Fitting an antibody to a helical face of a restriction endonuclease

A protein surface that mixes charged, polar and nonpolar side chains poses an awkward chemical problem. A binder gains by covering the nonpolar groups, but in doing so it strips water from their polar neighbours, which then need new partners. The site in this study, on a restriction endonuclease from Flavobacteriales, was such a surface, formed mainly by a helix near the N-terminus and a strand at the C-terminus. The binder was an antibody Fv.

Target sequence: MIQTIENPETVKELLESIVTHLENRGYENIKADHPDYETPTKFIQQNDESELIPDVTARRNGSKYYFEIAQKTDKKDELVSKWKLLATMAHIKNSQFKVFVPHGSMQFTRRILKQNNIDAGVVSI

Starting design: VH: EVQLVESGGDLVKPGGSLKLSCAASGFIIRFFSMSWVRQTPDKRLEWVATILPLEDDTYYPDTVKGRFTISRDNAKNTLYLQMSSLKSEDTAMYYCTRTDNKKSLKGLVFVYWGQGTSVTVSS VL: NIMMTQSPSSLAVSAGEKVTMNCKSSQSVFNSRKKINALAWYQQKPGQSPKLLIYWASTRASGVPDRFTGSGSGTDFTLTISSVQTEDLAVYYCHQSLSFSDVTFGGGTKLEIK

The predicted pose of the binder on its target:
Amino acid sequence: MIQTIENPETVKELLESIVTHLENRGYENIKADHPDYETPTKFIQQNDESELIPDVTARRNGSKYYFEIAQKTDKKDELVSKWKLLATMAHIKNSQFKVFVPHGSMQFTRRILKQNNIDAGVVSI
Amino acid sequence: EVQLVESGGDLVKPGGSLKLSCAASGFIIRFFSMSWVRQTPDKRLEWVATILPLEDDTYYPDTVKGRFTISRDNAKNTLYLQMSSLKSEDTAMYYCTRTDNKKSLKGLVFVYWGQGTSVTVSS
Amino acid sequence: NIMMTQSPSSLAVSAGEKVTMNCKSSQSVFNSRKKINALAWYQQKPGQSPKLLIYWASTRASGVPDRFTGSGSGTDFTLTISSVQTEDLAVYYCHQSLSFSDVTFGGGTKLEIK
């Protein structure tokens, strides 16, 4: 998870609302990086063994989808690496990588996606 | 400390319009399903409108579809019900309600209720 | 739309008595994906807003006394008050919410205390 949100309790509430939103849209097997949910499958980077955990994963019509909360960050390289991986995994699984964008982060998010050729759906929240 | 305070109820003539407000505090309104439920003079409860979290999908029963619009202003943390083409059968106490996102309360369960605002549609 | 029928429409009992009231839906309100019955009970005391008592047919909401018990499945549901208290004077509504576009309430059961 990218640490761009100031209040951890607000991040937890947003994750809860994303899970509810996905349930309302027919997603199943929803996992979230949140204490009350099953943790999404981790990815281990080969070069330094660091862990990448998607904010949310879910399944719909047999396909696995990946979801992230977009926050402005000065750690852009880490964000780009994570989002490239998730977009690639979504493509392999014939699904989508989607980014939930809070108010005020849209320009940042679209710039990252465009400059790095990352295929992602964008959901304004 | 969840609080919901409705306002804007009034006496209006048939065919008129009215906008109800629900000021929310203690939570971020965009994160929850919010609904309007009305209670008619004979004490029957009737669901009127729902707006879903985040992407603002909306749902209405046929009795109000096309006449009522639910919306929210996230900056003001306020829910609205815009009513138009009002009829005498729209006379009711209008309640603002919120669901919960906890796993045990999934679905459209009206967990929190405001005190209501009264709408009378009469010639 | 799923029609909800409550019975009786009213009843009066003495404090301490057991009360049973019924709610029947015209179609099953069982959600097979979530494995829950999308059925809730609300209490509305005179001059007050409705208050959630029971959700998923049988789960008590926070702060609800354990004398209130919900049961049933599919189309037939029951609210039981094991020993009625004077503060239980209210109208009780059942409510189904199987889908976002079809949310309906029963007509209510008025409980009076002799």
């Amino acid at each position: 998870m990218i640490q761009t949100i100031e209040n951890p309790e607000t991040v937890k509430e947003l994750l809860e609302s994303i899970v509810t939103h996905l349930e309302n849209r027919g997603y199943e097997n929803i996992k979230a990086d949140h204490p009350d949910y099953e943790t999404p499958t981790k990815f281990i980077q080969q070069n330094d063994e660091s862990e990448l955990i998607p904010d949310v994963t879910a399944r719909r019509n047999g396909s696995k989808y990946y979801f992230e909360i977009a926050q402005k960050t000065d750690k852009k390289d880490e964000l780009v690496s994570k989002w490239k991986l998730l977009a690639t995994m979504a493509h392999i699984k014939n699904s989508q990588f989607k980014v939930f964008v809070p108010h005020g982060s849209m320009q940042f998010t679209r710039r990252i996606l465009k400059q790095n050729n990352i295929d992602a759906g964008v959901v304004s929240i | 400390e969840v609080q919901l305070v409705e306002s804007g109820g009034d006496l209006v003539k048939p065919g008129g319009s009215l906008k109800l407000s629900c000021a929310a505090s203690g939570f971020i309104i965009r994160f929850f399903s919010m609904s309007w439920v009305r209670q008619t003079p004979d004490k029957r409860l009737e669901w009127v409108a729902t707006i879903l979290p985040l992407e603002d999908d909306t749902y209405y029963p046929d009795t109000v579809k096309g006449r009522f619009t639910i919306s929210r202003d996230n900056a003001k943390n306020t829910l609205y019900l815009q009513m138009s083409s009002l009829k005498s059968e729209d006379t009711a106490m209008y309640y603002c309600t919120r669901t919960d996102n906890k796993k045990s309360l999934k679905g459209l369960v009206f967990v929190y209720w405001g005190q209501g605002t009264s709408v009378t549609v009469s010639s | 739309n799923i029609m909800m029928t409550q019975s009786p429409s009213s009843l009066a009992v003495s404090a301490g008595e057991k009360v049973t009231m019924n709610c029947k839906s015209s179609q099953s309100v069982f959600n097979s994906r979530k494995k829950i019955n999308a059925l809730a009970w609300y209490q509305q005391k005179p001059g007050q807003s409705p208050k959630l008592l029971i959700y998923w047919a049988s789960t008590r909401a926070s702060g609800v006394p354990d004398r209130f018990t919900g049961s049933g499945s599919g189309t037939d549901f029951t609210l039981t008050i094991s020993s009625v208290q004077t503060e239980d004077l209210a109208v009780y509504y059942c409510h189904q919410s199987l889908s976002f576009s079809d949310v309906t309430f029963g007509g209510g059961t008025k409980l009076e205390i002799k």

All structures and effects on binding were computed by a model, not measured. Antibody residues carry the prefix H: for the heavy chain or L: for the light chain, and residues without a prefix belong to the target. Numbering is sequential along each chain and follows no antibody scheme. A script chose the edits, and each mutant was built on and compared with the working design, meaning the best design up to that point.

In the starting complex, CDR-H1 laid H:F31 against E13, L14 and S17 of the helix, while H:R30 reached the strand at S124 and I125. In CDR-H2, H:L52 touched N24, H:L54 lay against I18, H21 and I125, and both H:E55 and H:D57 formed salt bridges with R25. CDR-H3 supplied a hydrogen bond from H:N101 to T20 and a salt bridge from H:K106 to E23. In the light chain, L:R33 paired with E28 and L:F100 rested on N24.

The first mutant, H:L54→Y in CDR-H2, was predicted to impair binding severely. Leucine had sat where the helix and strand meet, against I18, H21 and I125. With tyrosine, the antibody could not be placed reliably on the target, so there were no new contacts to interpret. A long, rigid ring ending in a hydroxyl may have been a poor match for this largely nonpolar spot. Leucine was retained.

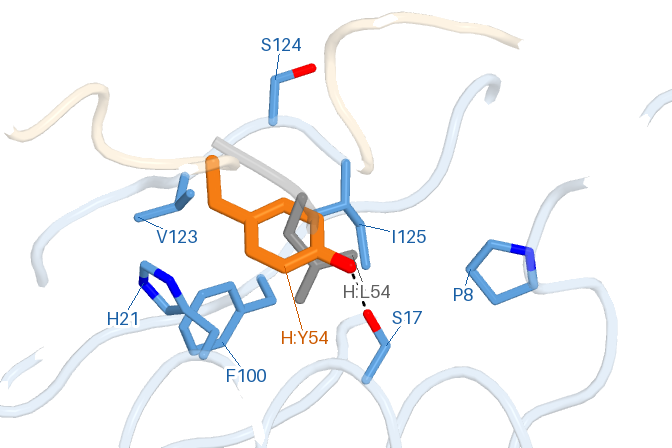
H:L54→Y is shown near S17, H21 and I125, with the old side chain in gray, the new one in orange and target residues in blue. Each close-up shows one of several predicted models, with close polar atoms joined by dashes; some don't hold up in repeat predictions, and the text doesn't count them.

With H:F32→Y in CDR-H1, predicted binding was improved. Phenylalanine had made no lasting contact with the target, whereas tyrosine lay against E13 and hydrogen-bonded to it. The backbone of neighbouring H:F31 also gained a hydrogen bond to S17. The two side chains differ only by a hydroxyl, which probably gave the glutamate a donor while leaving the ring's place in the loop intact. This mutant became the working design.

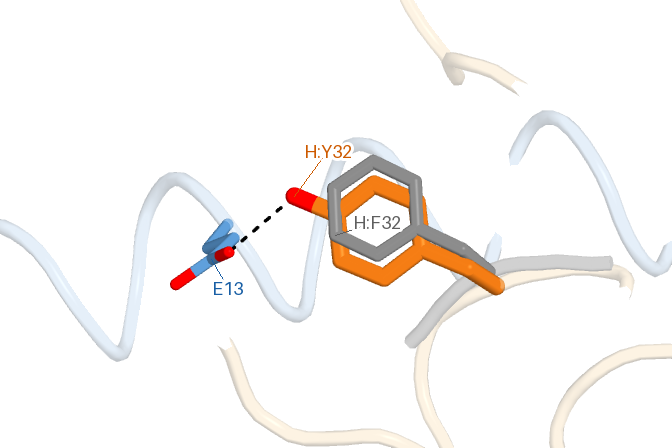
H:F32→Y is shown beside target residue E13.

H:N101→S, in CDR-H3, scored far below the working design. Asparagine had touched E16 and T20 and formed a hydrogen bond with T20, but the serine mutant gave no trustworthy model of the complex. Serine can also hydrogen-bond, so the loss suggested that the particular reach and geometry of the amide mattered. The edit was dropped.

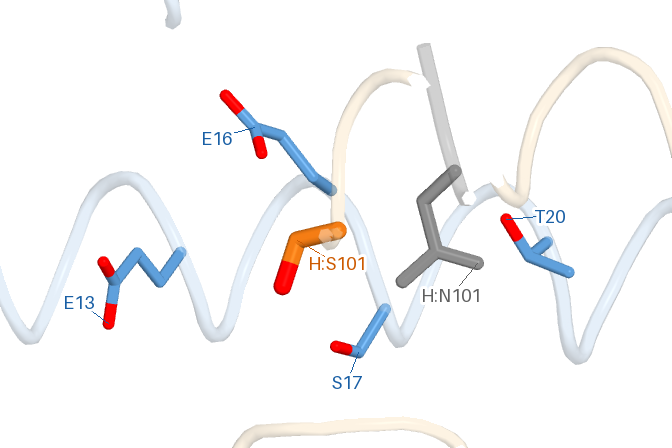
H:N101→S is shown with E13, E16, S17 and T20.

Predicted affinity decreased sharply with H:F31→I in CDR-H1. The phenyl ring had stretched along the helix over T10, E13, L14 and S17, and the residue's backbone had bonded to S17. With isoleucine, the binding arrangement was uncertain. Although it is also hydrophobic, isoleucine presumably could not cover as much helix as a broad, flat ring. Phenylalanine stayed.

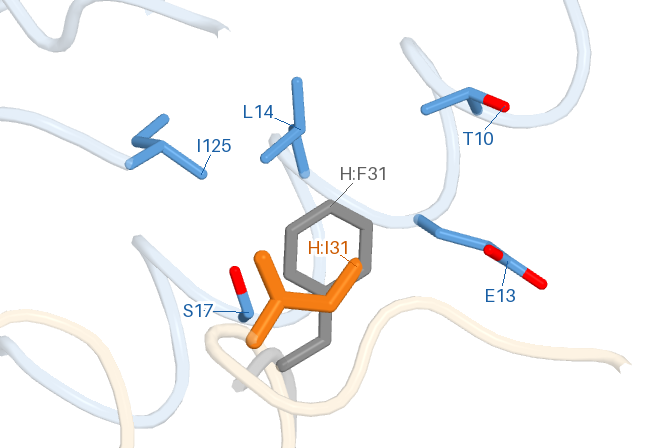
H:F31→I is shown among T10, E13, L14, S17 and I125.

H:L54→N was predicted to diminish binding greatly. In the working design, the leucine contacted S17, I18, H21, I125 and the target's F100, while the mutant could not be positioned with confidence. Asparagine is close to leucine in size and branching, which pointed to polarity as the likely problem: an amide pushed against nonpolar side chains loses water and gets little in return. The edit was not kept.

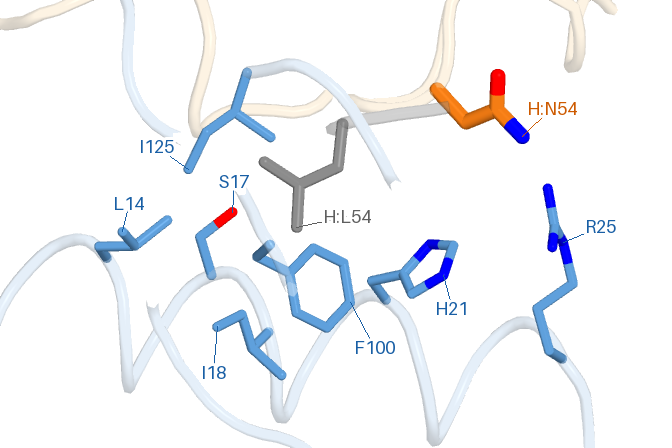
H:L54→N, laid onto the earlier design's pose, is shown with S17, I18, H21, F100 and I125 of the target.

After L:R33→N in CDR-L1, predicted binding was essentially unchanged. Arginine had formed a salt bridge with E28 and a hydrogen bond to the backbone of E23, and asparagine kept no regular contact at all. Those interactions apparently added little, perhaps because desolvating and ordering a long charged side chain cost about as much as they returned. The working design kept its arginine.

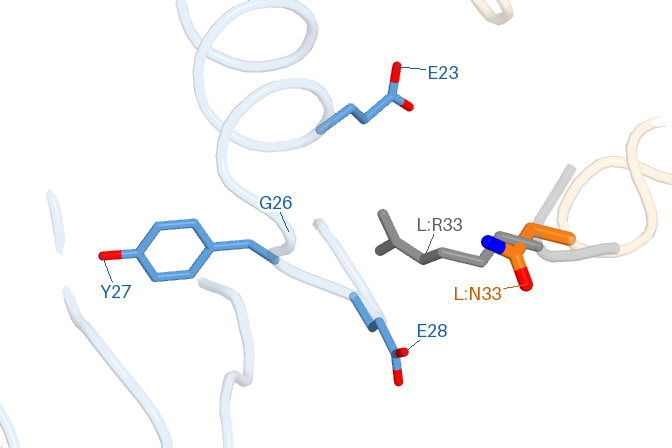
L:R33→N is shown near E23, G26, Y27 and E28.

H:N101→W was predicted to impair binding heavily. In place of asparagine's fit against E16 and its hydrogen bond to T20, there was no dependable complex to inspect. The bulky indole may have crowded the helix. Since the smaller serine had also failed, the position seemed to need a specific combination of size and hydrogen bonding, and asparagine remained.

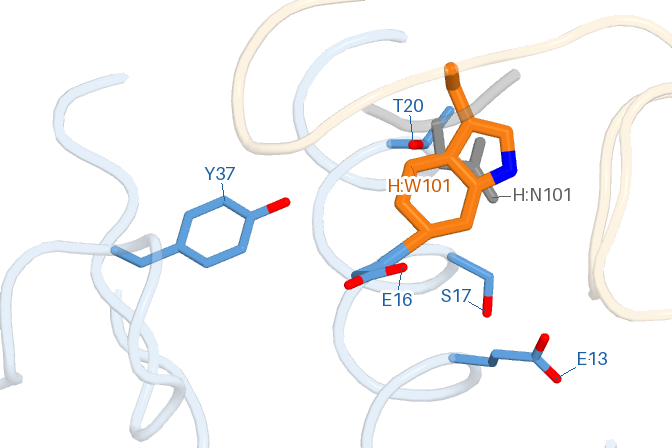
H:N101→W is shown with E16, S17, T20 and Y37.

The double mutant H:L54→A/L:R33→N scored far below the working design. It removed both the leucine lying against I18, H21 and I125 and the arginine paired with E28, and its placement on the target was unresolved. Because the light-chain edit had been neutral alone, alanine was the likelier cause, its methyl group probably being too small to cover the nonpolar patch. This mutant was discarded.

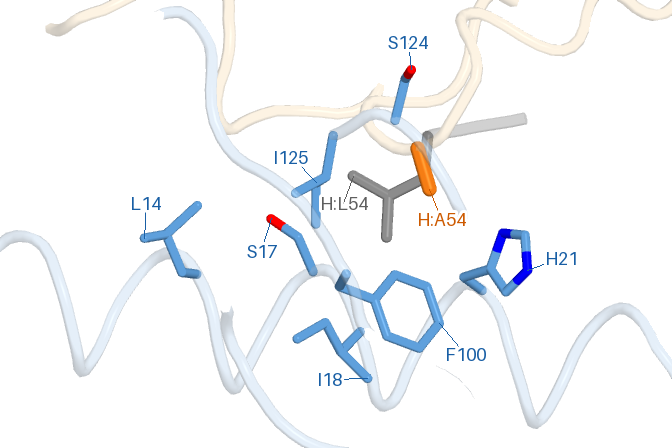
The H:L54→A edit is shown with L14, I18, H21, F100 and I125 of the target.

With H:I28→N in CDR-H1, predicted binding was strongly reduced. Isoleucine had rested against Q3, whereas asparagine only grazed E13. In the same loop, H:R30 lost its hydrogen bond to the S124 backbone, and H:F31 lost its backbone bond to S17. New light-chain contacts, including a salt bridge from L:K34 to E23, did not compensate. The isoleucine, which was retained, may have helped to seat the whole loop, a larger role than its own contact suggested.

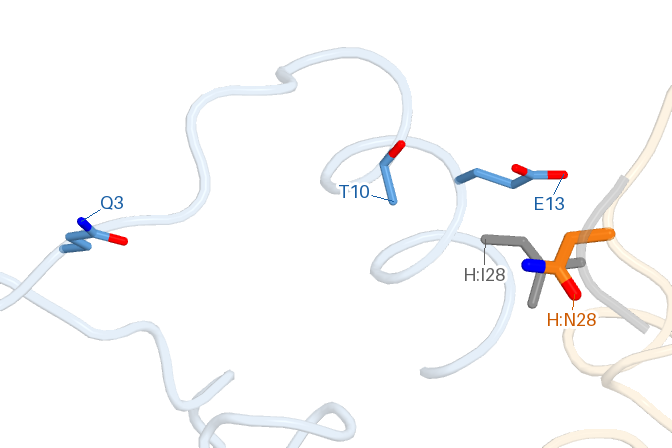
H:I28→N is shown near Q3, T10 and E13.

Predicted affinity decreased steeply for H:I28→L/H:F31→L. The original residues had covered Q3 and the helix from T10 to S17, and the mutant yielded no credible bound arrangement. Both edits preserved nonpolar character, so shape probably mattered in this loop, although their effects could not be separated. Neither was carried forward.

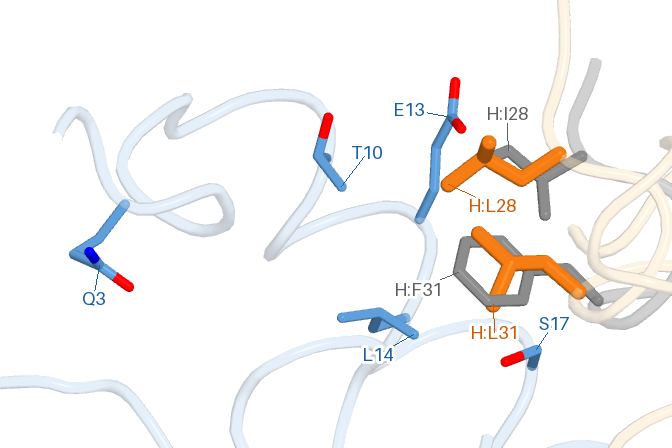
H:I28→L/H:F31→L is shown with Q3, T10, E13, L14 and S17.

H:E55→V/L:R33→N, which changed CDR-H2 and CDR-L1, was predicted to boost binding. Glutamate had touched H21 and V123 and formed a salt bridge with R25, while valine kept only the contact with H21. L:N33 again gave up the bonds to E23 and E28. Elsewhere, H:P53 came against T20, H:F31 lost its backbone bond to S17, and H:L54 lost contact with the target's F100.

Since L:R33→N alone had made no clear difference, valine was the probable source of the gain, though it was not tested separately. The contacts, mostly losses, did not explain the result well. One possibility was that a small nonpolar group was cheaper to bury against H21 than a carboxylate. Both edits entered the working design.

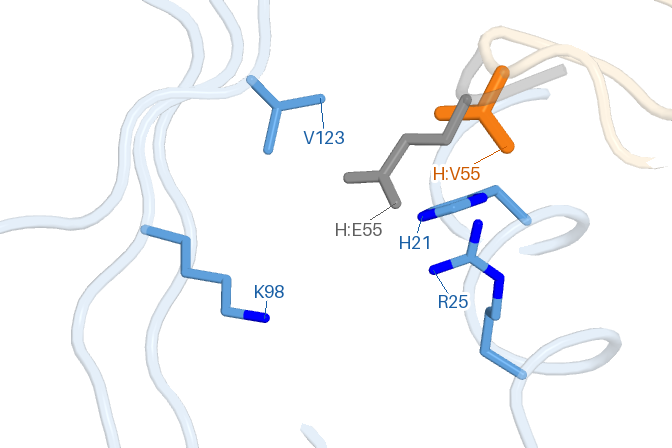
The H:E55→V edit is shown with H21, R25, K98 and V123.

H:F31→I, repeated on this new background, scored far below the working design. This time the contacts could be read: isoleucine touched E13 and L14 but missed T10 and S17, the two ends of the ring's footprint. Contacts also disappeared between H:P53 and T20, H:L54 and S17, and H:N101 and E16. This supported the idea that the ring spanned the helix and helped the other loops to settle against it. The edit was rejected.

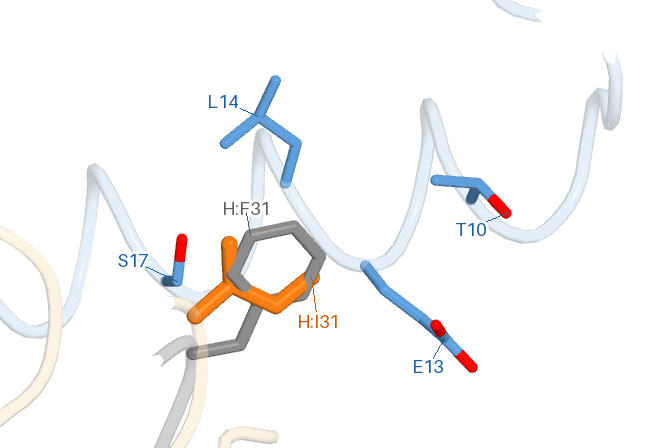
H:F31→I is shown against T10, E13, L14 and S17.

Predicted binding was reduced by H:R30→S/H:Y32→H in CDR-H1. Arginine had lain against I125 and hydrogen-bonded to its backbone, whereas serine made no consistent contact. Histidine touched E13 but lacked tyrosine's hydrogen bond to it, and H:L54 regained the target's F100. Both new side chains may have been too short to reach the old bonding partners, but either edit could have caused the decline. The working design stayed as it was.

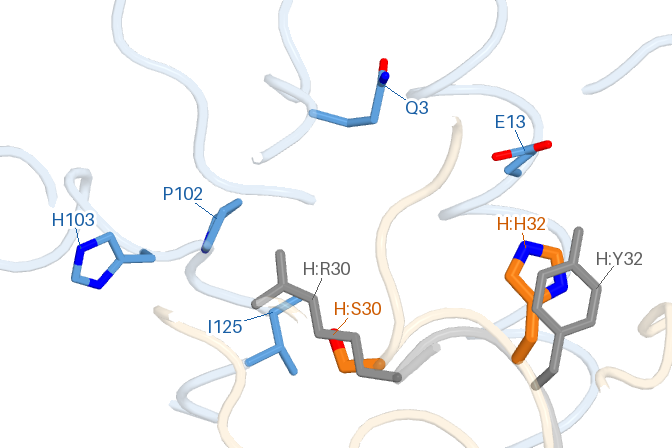
H:R30→S/H:Y32→H is shown with Q3, E13, P102, H103 and I125.

H:L52→R, in CDR-H2, was predicted to diminish binding markedly. Leucine had leaned on N24, and arginine formed a hydrogen bond with the same residue, an exchange that did not itself account for so large a loss. A longer, positively charged side chain may have been hard to accommodate there, especially with R25 next along the helix. Leucine was kept.

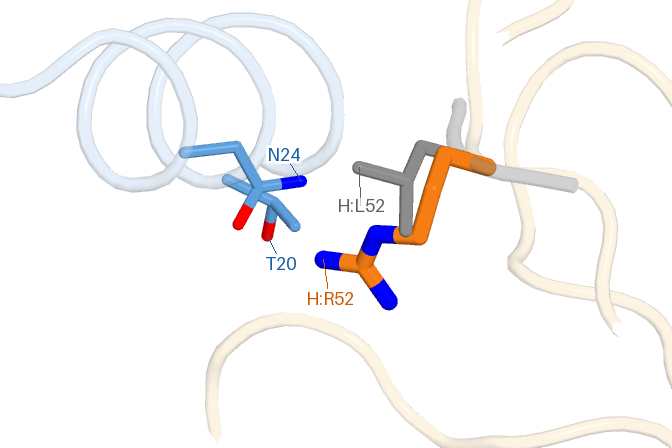
H:L52→R is shown beside T20 and N24.

For H:N101→L, predicted affinity decreased greatly. Asparagine had still been touching E16 and bonding to T20, and the leucine mutant had no well-defined position on the target. Leucine roughly matches asparagine in size, but its side chain cannot hydrogen-bond. Together with serine and tryptophan, it suggested a need for a compact polar group at just the distance of T20. The edit was set aside.

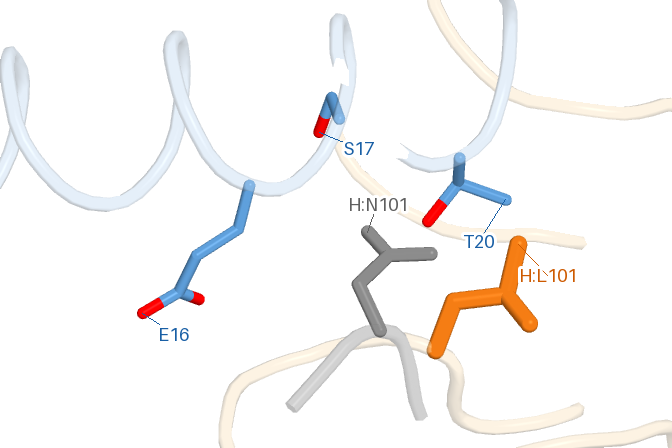
H:N101→L is shown with E16, S17 and T20.

H:K103→R, in CDR-H3, scored about level with the working design. Lysine had only brushed D36, and arginine lay against Y37 instead. The edit conserved the charge at what appeared to be the rim of the interface, where the new contact brought no evident benefit. It was not adopted.

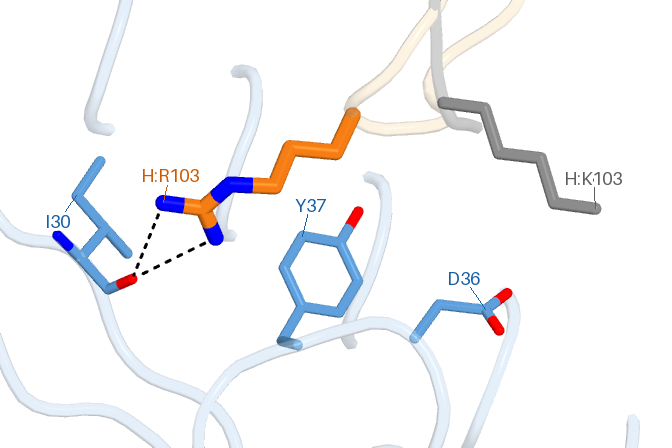
H:K103→R is shown near I30, D36 and Y37.

H:P53→N, in CDR-H2, was predicted to improve binding. Proline had rested on T20, whereas asparagine hydrogen-bonded to both the side chain and the backbone of S17. H:F31 regained its backbone bond to S17 while losing its packing there, and contacts from H:L52 to N24 and from H:L54 to H21 also lapsed. Proline has no hydrogen-bond donor, so the amide probably satisfied polar groups on the covered helix well enough to outweigh those losses. The edit was kept.

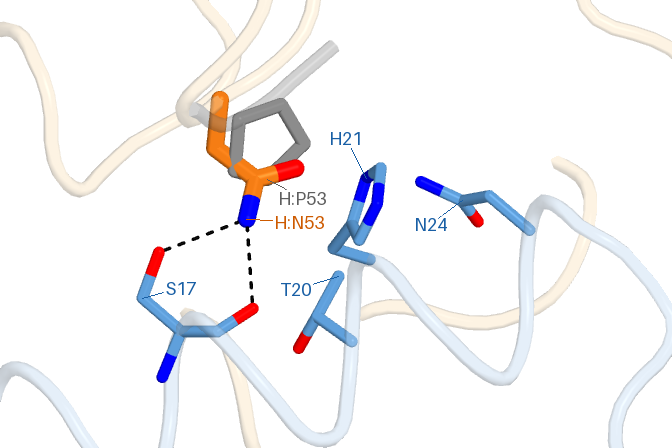
H:P53→N is shown with S17, T20, H21 and N24.

That mutant was the best design overall. It carried H:F32→Y/H:P53→N/H:E55→V/L:R33→N, scored far above the starting design and had a confidently predicted interface.

Final design: VH: EVQLVESGGDLVKPGGSLKLSCAASGFIIRFYSMSWVRQTPDKRLEWVATILNLVDDTYYPDTVKGRFTISRDNAKNTLYLQMSSLKSEDTAMYYCTRTDNKKSLKGLVFVYWGQGTSVTVSS VL: NIMMTQSPSSLAVSAGEKVTMNCKSSQSVFNSNKKINALAWYQQKPGQSPKLLIYWASTRASGVPDRFTGSGSGTDFTLTISSVQTEDLAVYYCHQSLSFSDVTFGGGTKLEIK

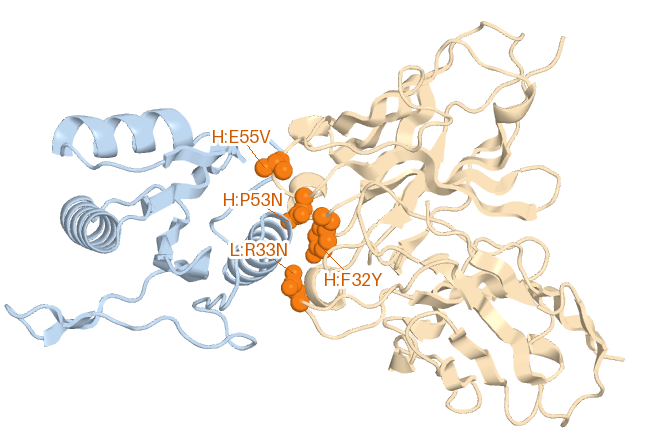
The whole final complex is shown with the target in pale blue, the binder in pale orange and the side chains that differ from the start as orange spheres.

Taken together, the predictions favored a binder whose heavy chain combined closely fitted nonpolar anchors with hydrogen bonds along the helix. The anchors were an aromatic ring at H:F31, over T10, E13 and L14, and leucine at H:L54, against L14, S17, I18 and I125. Nonpolar side chains were also preferred at H:I28, at H:L52 and probably at H:V55 beside H21. The favored polar partners were H:Y32 for E13, H:N53 for S17 and H:N101 for T20, with H:R30 reaching the strand backbone, although its contribution was never isolated.

The final model also held salt bridges from H:D57 to R25, from H:K102 to E16 and D36, and from L:K34 to E23. These went untested, and the ones made by L:R33 and H:E55 appeared dispensable. The predictions argued against smaller aliphatic residues in place of H:F31, changes of size or polarity at H:L54, loss of the amide at H:N101, asparagine in place of H:I28, arginine in place of H:L52, and shortening H:R30 and H:Y32 together.